Recognition of a helical surface on lentiviral Rev by an antibody fragment

The site on the lentiviral protein Rev posed a problem of mixed chemistry. Its helices carried aliphatic and aromatic side chains among arginines, lysines and glutamates, so a binder had to cover nonpolar surface while accommodating charge. Every structure and outcome here was a model's prediction, and none was measured in a laboratory.

The target sequence was: MPLGPEERRLLRLIAFLYRSNPYPSVEGTARQRRRARRRWKNRQKQIYALAERIWGTRQEDQLVQAIDQLVLDTQHLVTQQLPDPPSQA

The starting antibody Fv was: VH: EVQLVESGGGLVQPGGSLRLSCAASGFDFEFSMMHWVRQATGKGLEWVSGILPKFLKLYPDSVKGRFTISRENAKNSLYLQMNSLRAGDTAVYYCARGDIRNPDLLFDMDVWGQGTTVTVSS VL: DIQMTQSPSTLSASVGDRVTITCRASQSIGDNLAWYQQKPGKAPKLLIYKANRLQSGVPSRFSGSGSGTEFTLTISSLQPDDFATYYCKQNILPWTFGQGTKVEIK

The predicted pose of the binder on its target:
């Protein structure tokens, strides 16, 4: 399957989220730099988890939409071919 | 030192399969975007796959459905499973890293391996 | 897919020359362009990203310019280490490279 608009949108979102978590400067003591990098990594893991949830939700929405269309198609076909109701008795 | 080392190249018949590996060292592999790029002899560069740290795998149409990128972050390893190989897949395959610390570099490749050669021939 | 066309395909130059390589995109890509250098038998090396930003460790004689559909890599004073093939790459999925420009000595 070719690359689609959803992959491009997700990558734009990921790039935006990454800009919100700038990598810490090289200034400060070695201890200060290690703490800053640890905080950065923890936030990056949160960004990864958020992006994964958004991607998974869209795939579930696409599946639900496909099931709904199948149900509608089936109902349409049954309605066109349904015989007279037996309750005329 | 930041290093990427590819392996698994070789000679394979058309229709065959091959699995490439890339061993990474000297950086936090878990926090990287990784790519495979190939180059046929005397030809230009072609991007053939990319993978975010965890879930999104990307392919151009030329290899989609035949190639599968994957990674094992615990082993600092990137893989490319190549199936249904054709003569046109003959190339040197490079493993490359995208540095996510600078968002302006996110989709560029700042570290490359030396490549592994894949030859698809009868 | 966005096609990237480089010119010239081959360029002969002497040490000290100013060298200019052009890359054209089939549609606007903003500043989403990078330049790579490749020497024979070696992997490519990133030189310029976001059209005009110099990658760390790259000599300042390299510079990039352009936006939209036309981009230029300039080497202000060619050095012996600069004889190589140069590729542009655009960053709108799927990523595509130009066909390359070989810079030769003479």

H: and L: mark the binder's heavy and light chains, each numbered sequentially, and unprefixed residues belong to Rev. Each mutant was made from the working design, the best so far, and compared with it.

By the model's account, changing H:phenylalanine 31 to tyrosine and L:leucine 93 to glutamine likely diminished binding. H:Phe31, in CDR-H1, had lain against Trp40, Lys41, Gln44, Lys45 and Tyr48, whereas tyrosine kept only Lys45 and Tyr48. In CDR-L3, glutamine hydrogen-bonded to Arg8 but gave up Leu3 and Leu11. Either mutation could have been responsible.

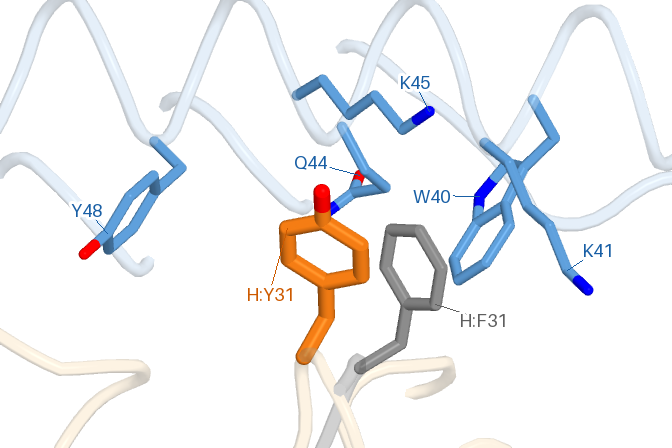
H:phenylalanine 31 to tyrosine near Trp40, Lys41, Gln44, Lys45 and Tyr48, with the old side chain gray, the new one orange and target residues blue. Here and below, any dashes link polar atoms that lie close in one sampled model; a bond that most other predictions lack is treated as absent in the text.

With H:phenylalanine 31 to leucine, H:lysine 54 to histidine and H:isoleucine 100 to tyrosine, predicted affinity stayed put. Leucine retained Trp40, Lys41 and Gln44, while histidine lost a glancing contact with Glu52. In CDR-H3, H:Tyr100 left Tyr18 but stayed against Trp40. New backbone hydrogen bonds to Tyr48 and Gln44, and salt bridges from H:Glu30 to Lys41 and Lys45, may have offset the losses.

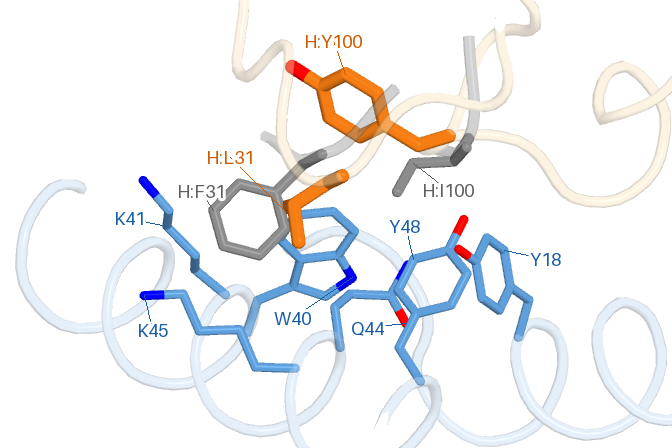
H:phenylalanine 31 to leucine and H:isoleucine 100 to tyrosine, with Tyr18, Trp40, Gln44 and Tyr48.

Introducing H:aspartate 28 to threonine, H:phenylalanine 31 to tyrosine and H:proline 103 to leucine sharply lowered predicted affinity. The model could not place this mutant reliably. Threonine lacked the charge for aspartate's salt bridge to Lys41, and proline had rested against Tyr18 and Arg19, but no single cause could be assigned.

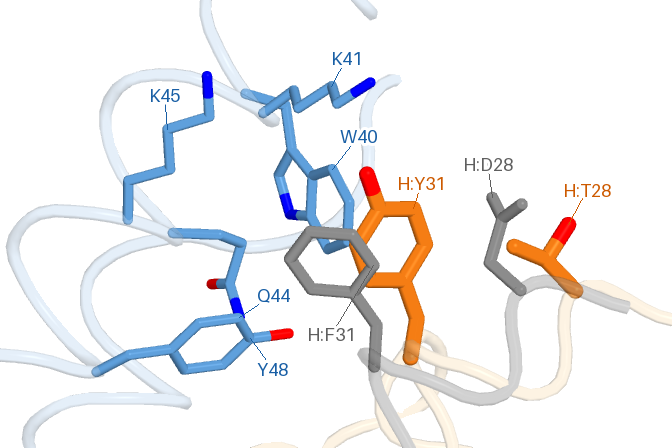
H:phenylalanine 31 to tyrosine and H:aspartate 28 to threonine, with Trp40, Lys41 and Tyr48.

The predicted consequence of H:proline 53 to phenylalanine and H:lysine 54 to serine, both in CDR-H2, was strengthened binding. Proline had touched only Tyr48, whereas the aromatic ring also reached Ile14, Tyr18 and Ala51, apparently filling a nonpolar pocket between helices. Serine replaced a marginal contact with Glu52 by side-chain and backbone hydrogen bonds to Tyr48. The pair entered the working design.

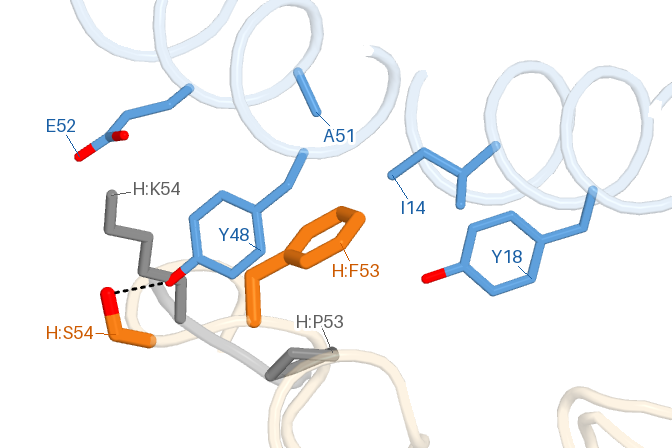
H:proline 53 to phenylalanine and H:lysine 54 to serine, with Ile14, Tyr18, Tyr48, Ala51 and Glu52.

The computed affinity of the H:leucine 52 to tyrosine mutant sank below that of the working design. Tyrosine added Leu11 and Tyr18 to leucine's contact with Ile14, but H:Phe31 lost its backbone hydrogen bond to Tyr18 and H:Leu56 left Glu7. A second ring beside H:Phe53 may have crowded its neighbors.

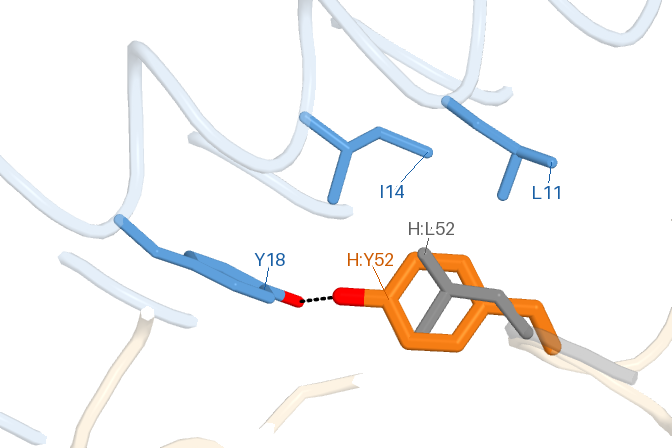
H:leucine 52 to tyrosine, with Leu11, Ile14 and Tyr18.

The model suggested that H:proline 103 to methionine left affinity lower than before. Methionine kept Arg19 but exchanged Tyr18 for Ala15. Proline's ring probably suited the aromatic surface better and may also have stiffened CDR-H3.

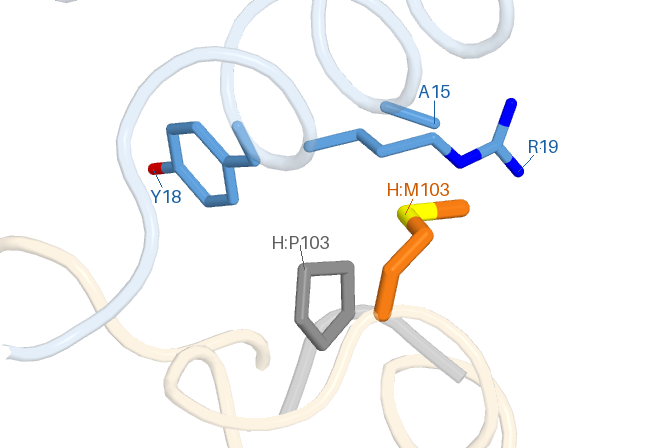
H:proline 103 to methionine, with Ala15, Tyr18 and Arg19.

Changing H:phenylalanine 31 to leucine, H:phenylalanine 55 to isoleucine and H:leucine 58 to phenylalanine likely diminished binding greatly, according to the model. H:Leu31 lost Lys45, Tyr48 and the hydrogen bond to Tyr18. H:Ile55 lost Ala51 while gaining a backbone hydrogen bond to Trp55, and H:Phe58 lost Leu3. Nonpolar coverage thus thinned at several points, although H:Leu31 had been tolerated in an earlier combination.

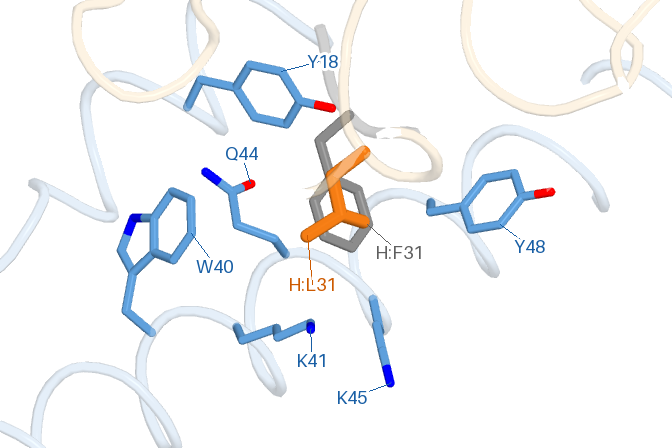
H:phenylalanine 31 to leucine, with Tyr18, Lys41, Gln44, Lys45 and Tyr48.

With H:serine 54 to glycine, H:phenylalanine 55 to leucine and L:proline 94 to phenylalanine, affinity was expected to decrease steeply. No dependable bound arrangement emerged. The mutations removed the hydroxyl bonded to Tyr48 and the ring lying against Ala51, Glu52 and Trp55, and added bulk where proline had grazed Leu3 and Arg8. Any of these might have mattered.

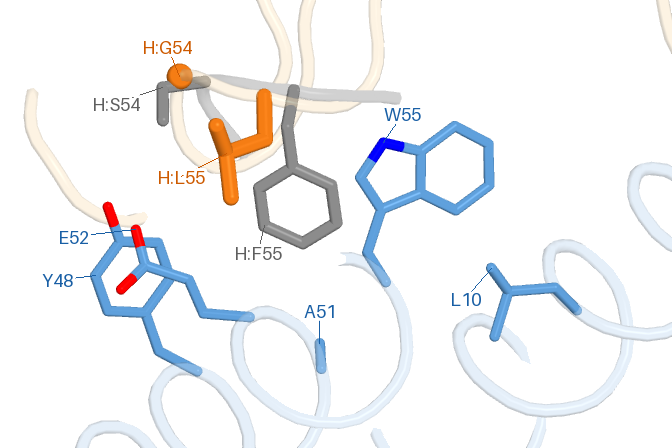
H:phenylalanine 55 to leucine and H:serine 54 to glycine, with Tyr48, Ala51, Glu52 and Trp55.

Introducing H:isoleucine 100 to valine, L:isoleucine 29 to valine and L:leucine 93 to asparagine raised predicted affinity. H:Val100 kept Tyr18 and Trp40, L:Val29 remained off the interface, and L:Asn93 retained Arg8 but released Leu3 and Leu11. Meanwhile H:Arg101 gained a hydrogen bond to Tyr23 and H:Phe107 reached Ala15. CDR-H3 may have settled more closely, though no mutation could be credited alone. All three were carried forward.

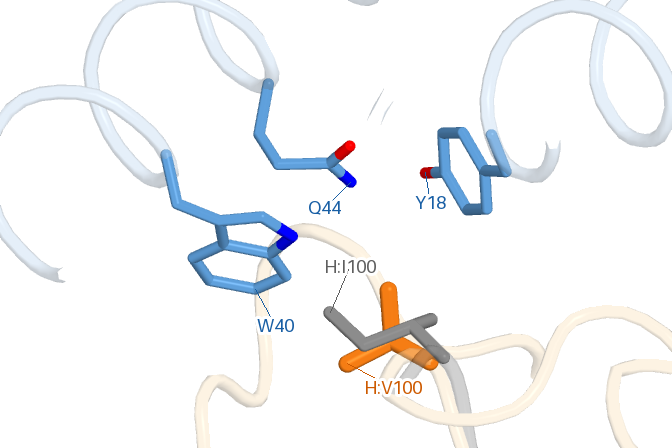
H:isoleucine 100 to valine, with Tyr18, Trp40 and Gln44.

The modelled consequence of L:proline 94 to glycine was stronger binding. Proline had by then lost steady contact with Rev, and glycine only brushed Pro2 and Leu3, while H:Leu52 and H:Leu58 left Leu11. These contacts did not explain the gain, which perhaps came from a more flexible CDR-L3. Glycine joined the working design.

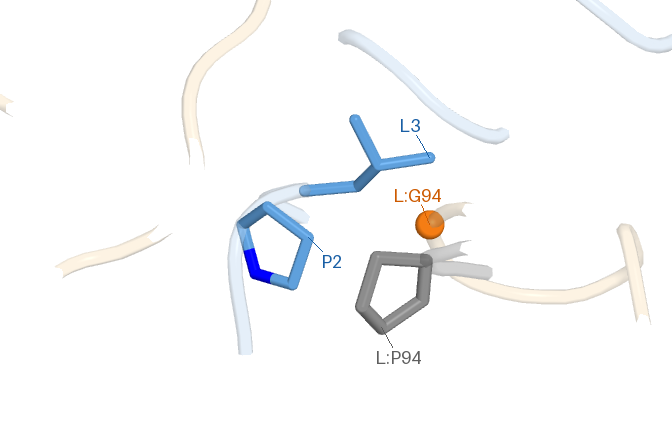
L:proline 94 to glycine, with Pro2 and Leu3.

For the mutant combining H:arginine 101 to lysine, L:asparagine 32 to aspartate and L:glutamine 55 to histidine, computed affinity stayed about level. Lysine still lay against Tyr23 but lacked arginine's hydrogen bond. Neither light-chain position engaged Rev before or after.

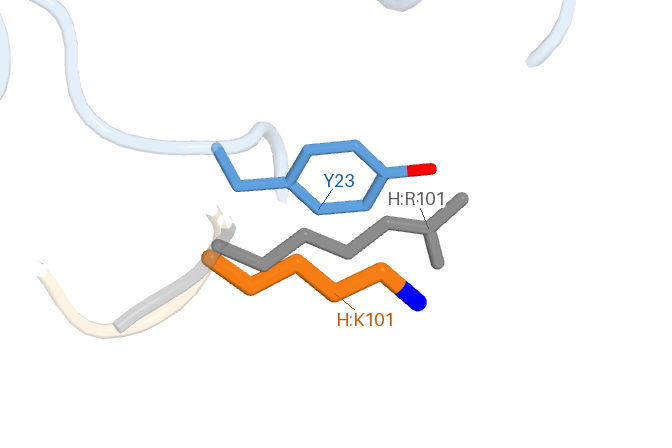
H:arginine 101 to lysine, with Tyr23.

The model suggested that H:arginine 101 to lysine with L:isoleucine 92 to glutamate left affinity about where it was. Lysine behaved as before. Isoleucine had only skimmed Arg8, whereas glutamate formed salt bridges with Arg8 and Arg12 and a backbone hydrogen bond to Arg12. The cost of stripping water from these charges may have cancelled their attraction.

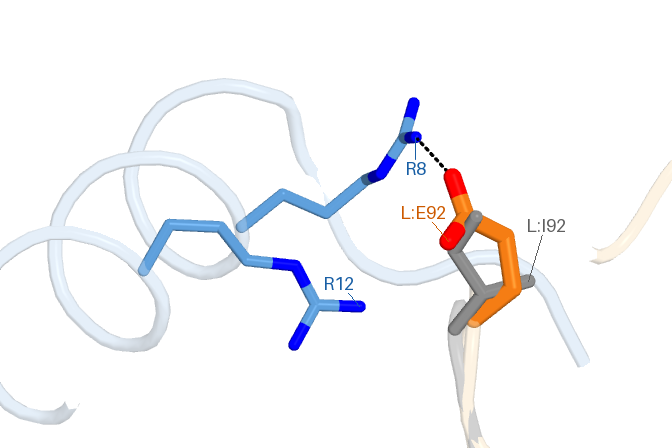
L:isoleucine 92 to glutamate, with Arg8 and Arg12.

In the model's view, H:arginine 101 to lysine with L:asparagine 52 to serine likely had little effect on binding. Lysine again covered Tyr23 without a hydrogen bond, and the CDR-L2 position stayed clear of Rev.

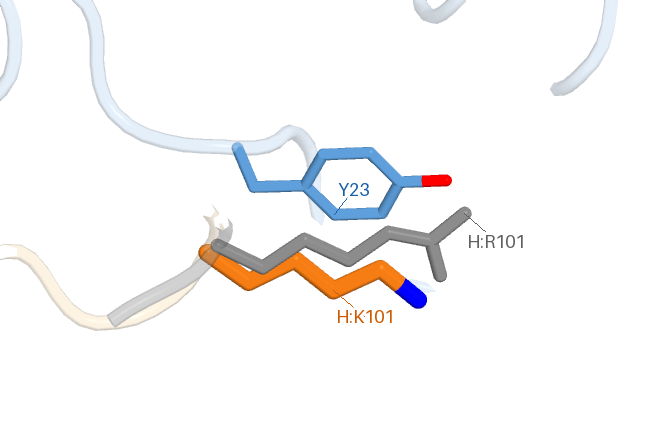
H:arginine 101 to lysine, beside Tyr23.

With H:serine 32 to tyrosine, H:arginine 101 to lysine and L:asparagine 52 to serine, expected affinity held roughly steady. Lysine kept Tyr23, and neither H:Tyr32 nor L:Ser52 found a partner. H:Asp28 slipped from Trp40 and H:Phe31 from Tyr48 at no evident cost.

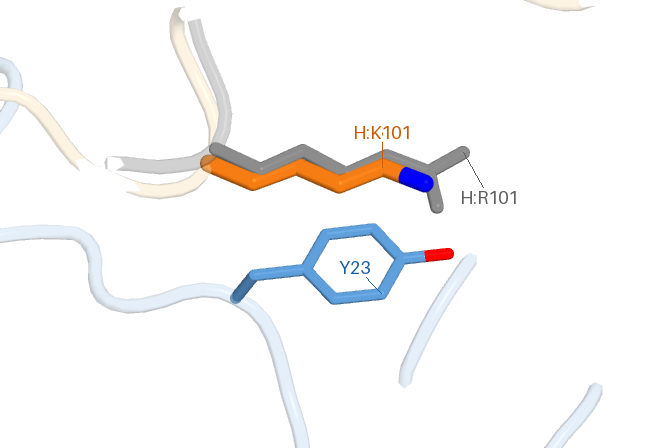
H:arginine 101 to lysine, near Tyr23.

Introducing H:arginine 101 to lysine and L:asparagine 91 to histidine essentially maintained predicted affinity. Lysine remained against Tyr23, and histidine, like asparagine, made no lasting contact. H:Met33 left Leu11, apparently harmlessly.

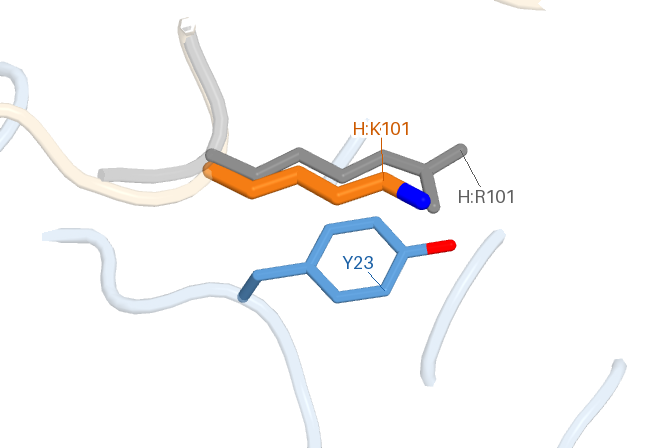
H:arginine 101 to lysine, shown with Tyr23.

The predicted consequence of H:phenylalanine 53 to proline, H:serine 54 to lysine and H:arginine 101 to lysine was weakened binding. Proline withdrew from Ile14, Tyr18 and Ala51, and H:Lys54 traded the hydrogen bonds with Tyr48 for a salt bridge to Glu52. Since H:Lys101, again against Tyr23, had repeatedly been tolerated, the CDR-H2 reversion was the likely cause.

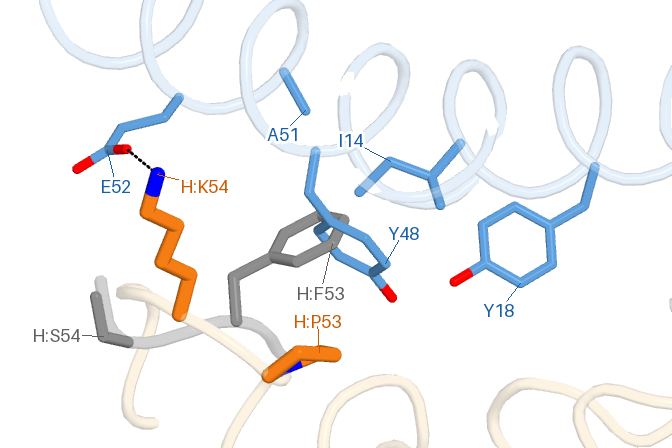
H:phenylalanine 53 to proline and H:serine 54 to lysine, with Ile14, Tyr18, Tyr48, Ala51 and Glu52.

The computed affinity of the lone H:arginine 101 to lysine mutant stayed about level with the working design. Contact with Tyr23 persisted without the hydrogen bond, which implied that the bond contributed little and that either long, basic side chain sufficed.

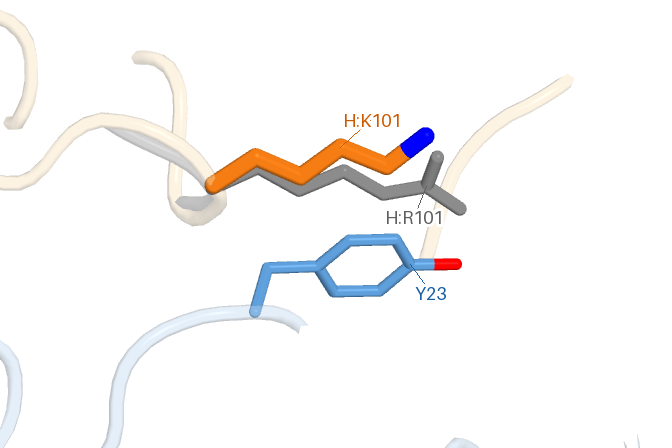
H:arginine 101 to lysine, next to Tyr23.

The model suggested that H:phenylalanine 53 to threonine, H:phenylalanine 107 to methionine and L:glycine 94 to alanine left affinity far lower than before. Threonine reached only Tyr48, methionine kept Leu11 but lost Ala15, and alanine pressed closer to Pro2 and Leu3. Vacating the pocket plausibly contributed, as it had with proline, but the effects were not separable.

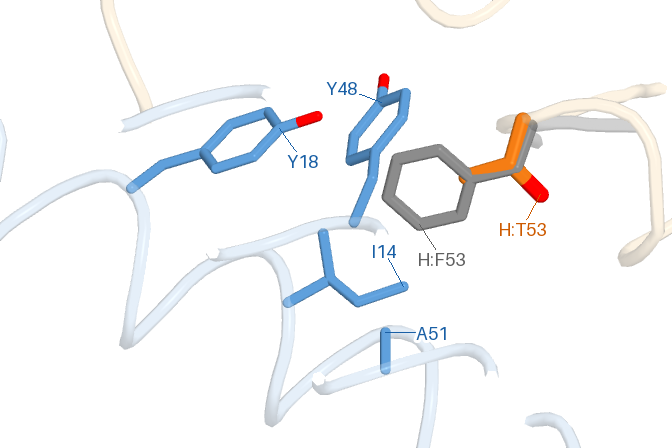
H:phenylalanine 53 to threonine, with Ile14, Tyr18, Tyr48 and Ala51.

The best design overall carried H:Phe53, H:Ser54, H:Val100, L:Val29, L:Asn93 and L:Gly94. It was predicted to bind far better than the start, with a confidently modelled interface.

Its sequence was: VH: EVQLVESGGGLVQPGGSLRLSCAASGFDFEFSMMHWVRQATGKGLEWVSGILFSFLKLYPDSVKGRFTISRENAKNSLYLQMNSLRAGDTAVYYCARGDVRNPDLLFDMDVWGQGTTVTVSS VL: DIQMTQSPSTLSASVGDRVTITCRASQSVGDNLAWYQQKPGKAPKLLIYKANRLQSGVPSRFSGSGSGTEFTLTISSLQPDDFATYYCKQNINGWTFGQGTKVEIK

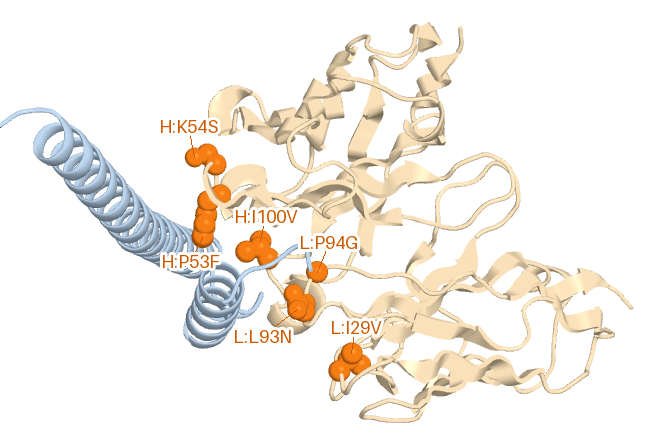
The final complex, with Rev pale blue, the binder pale orange and side chains differing from the start as orange spheres.

The predictions favored an interface carried by the heavy chain. At its center were an aromatic ring at H:53, among Ile14, Tyr18, Tyr48 and Ala51, and a small hydrogen-bonding side chain at H:54 for Tyr48, a pair best kept together. H:Phe31, H:Phe55 and H:Phe107 extended the nonpolar cover, though their replacements were tested only in combination. Compact side chains suited the approach to Ile14 and Tyr18, with leucine at H:52, valine at H:100 and proline at H:103. Glycine was preferred at L:94, and H:101 accepted arginine or lysine. H:Asp28 and H:Asp104 paired with Lys41 and Arg19, but added salt bridges brought no clear predicted gain. The changes to avoid were extra bulk at H:52 or H:103, a small residue at H:53, and stripping several aromatic rings at once.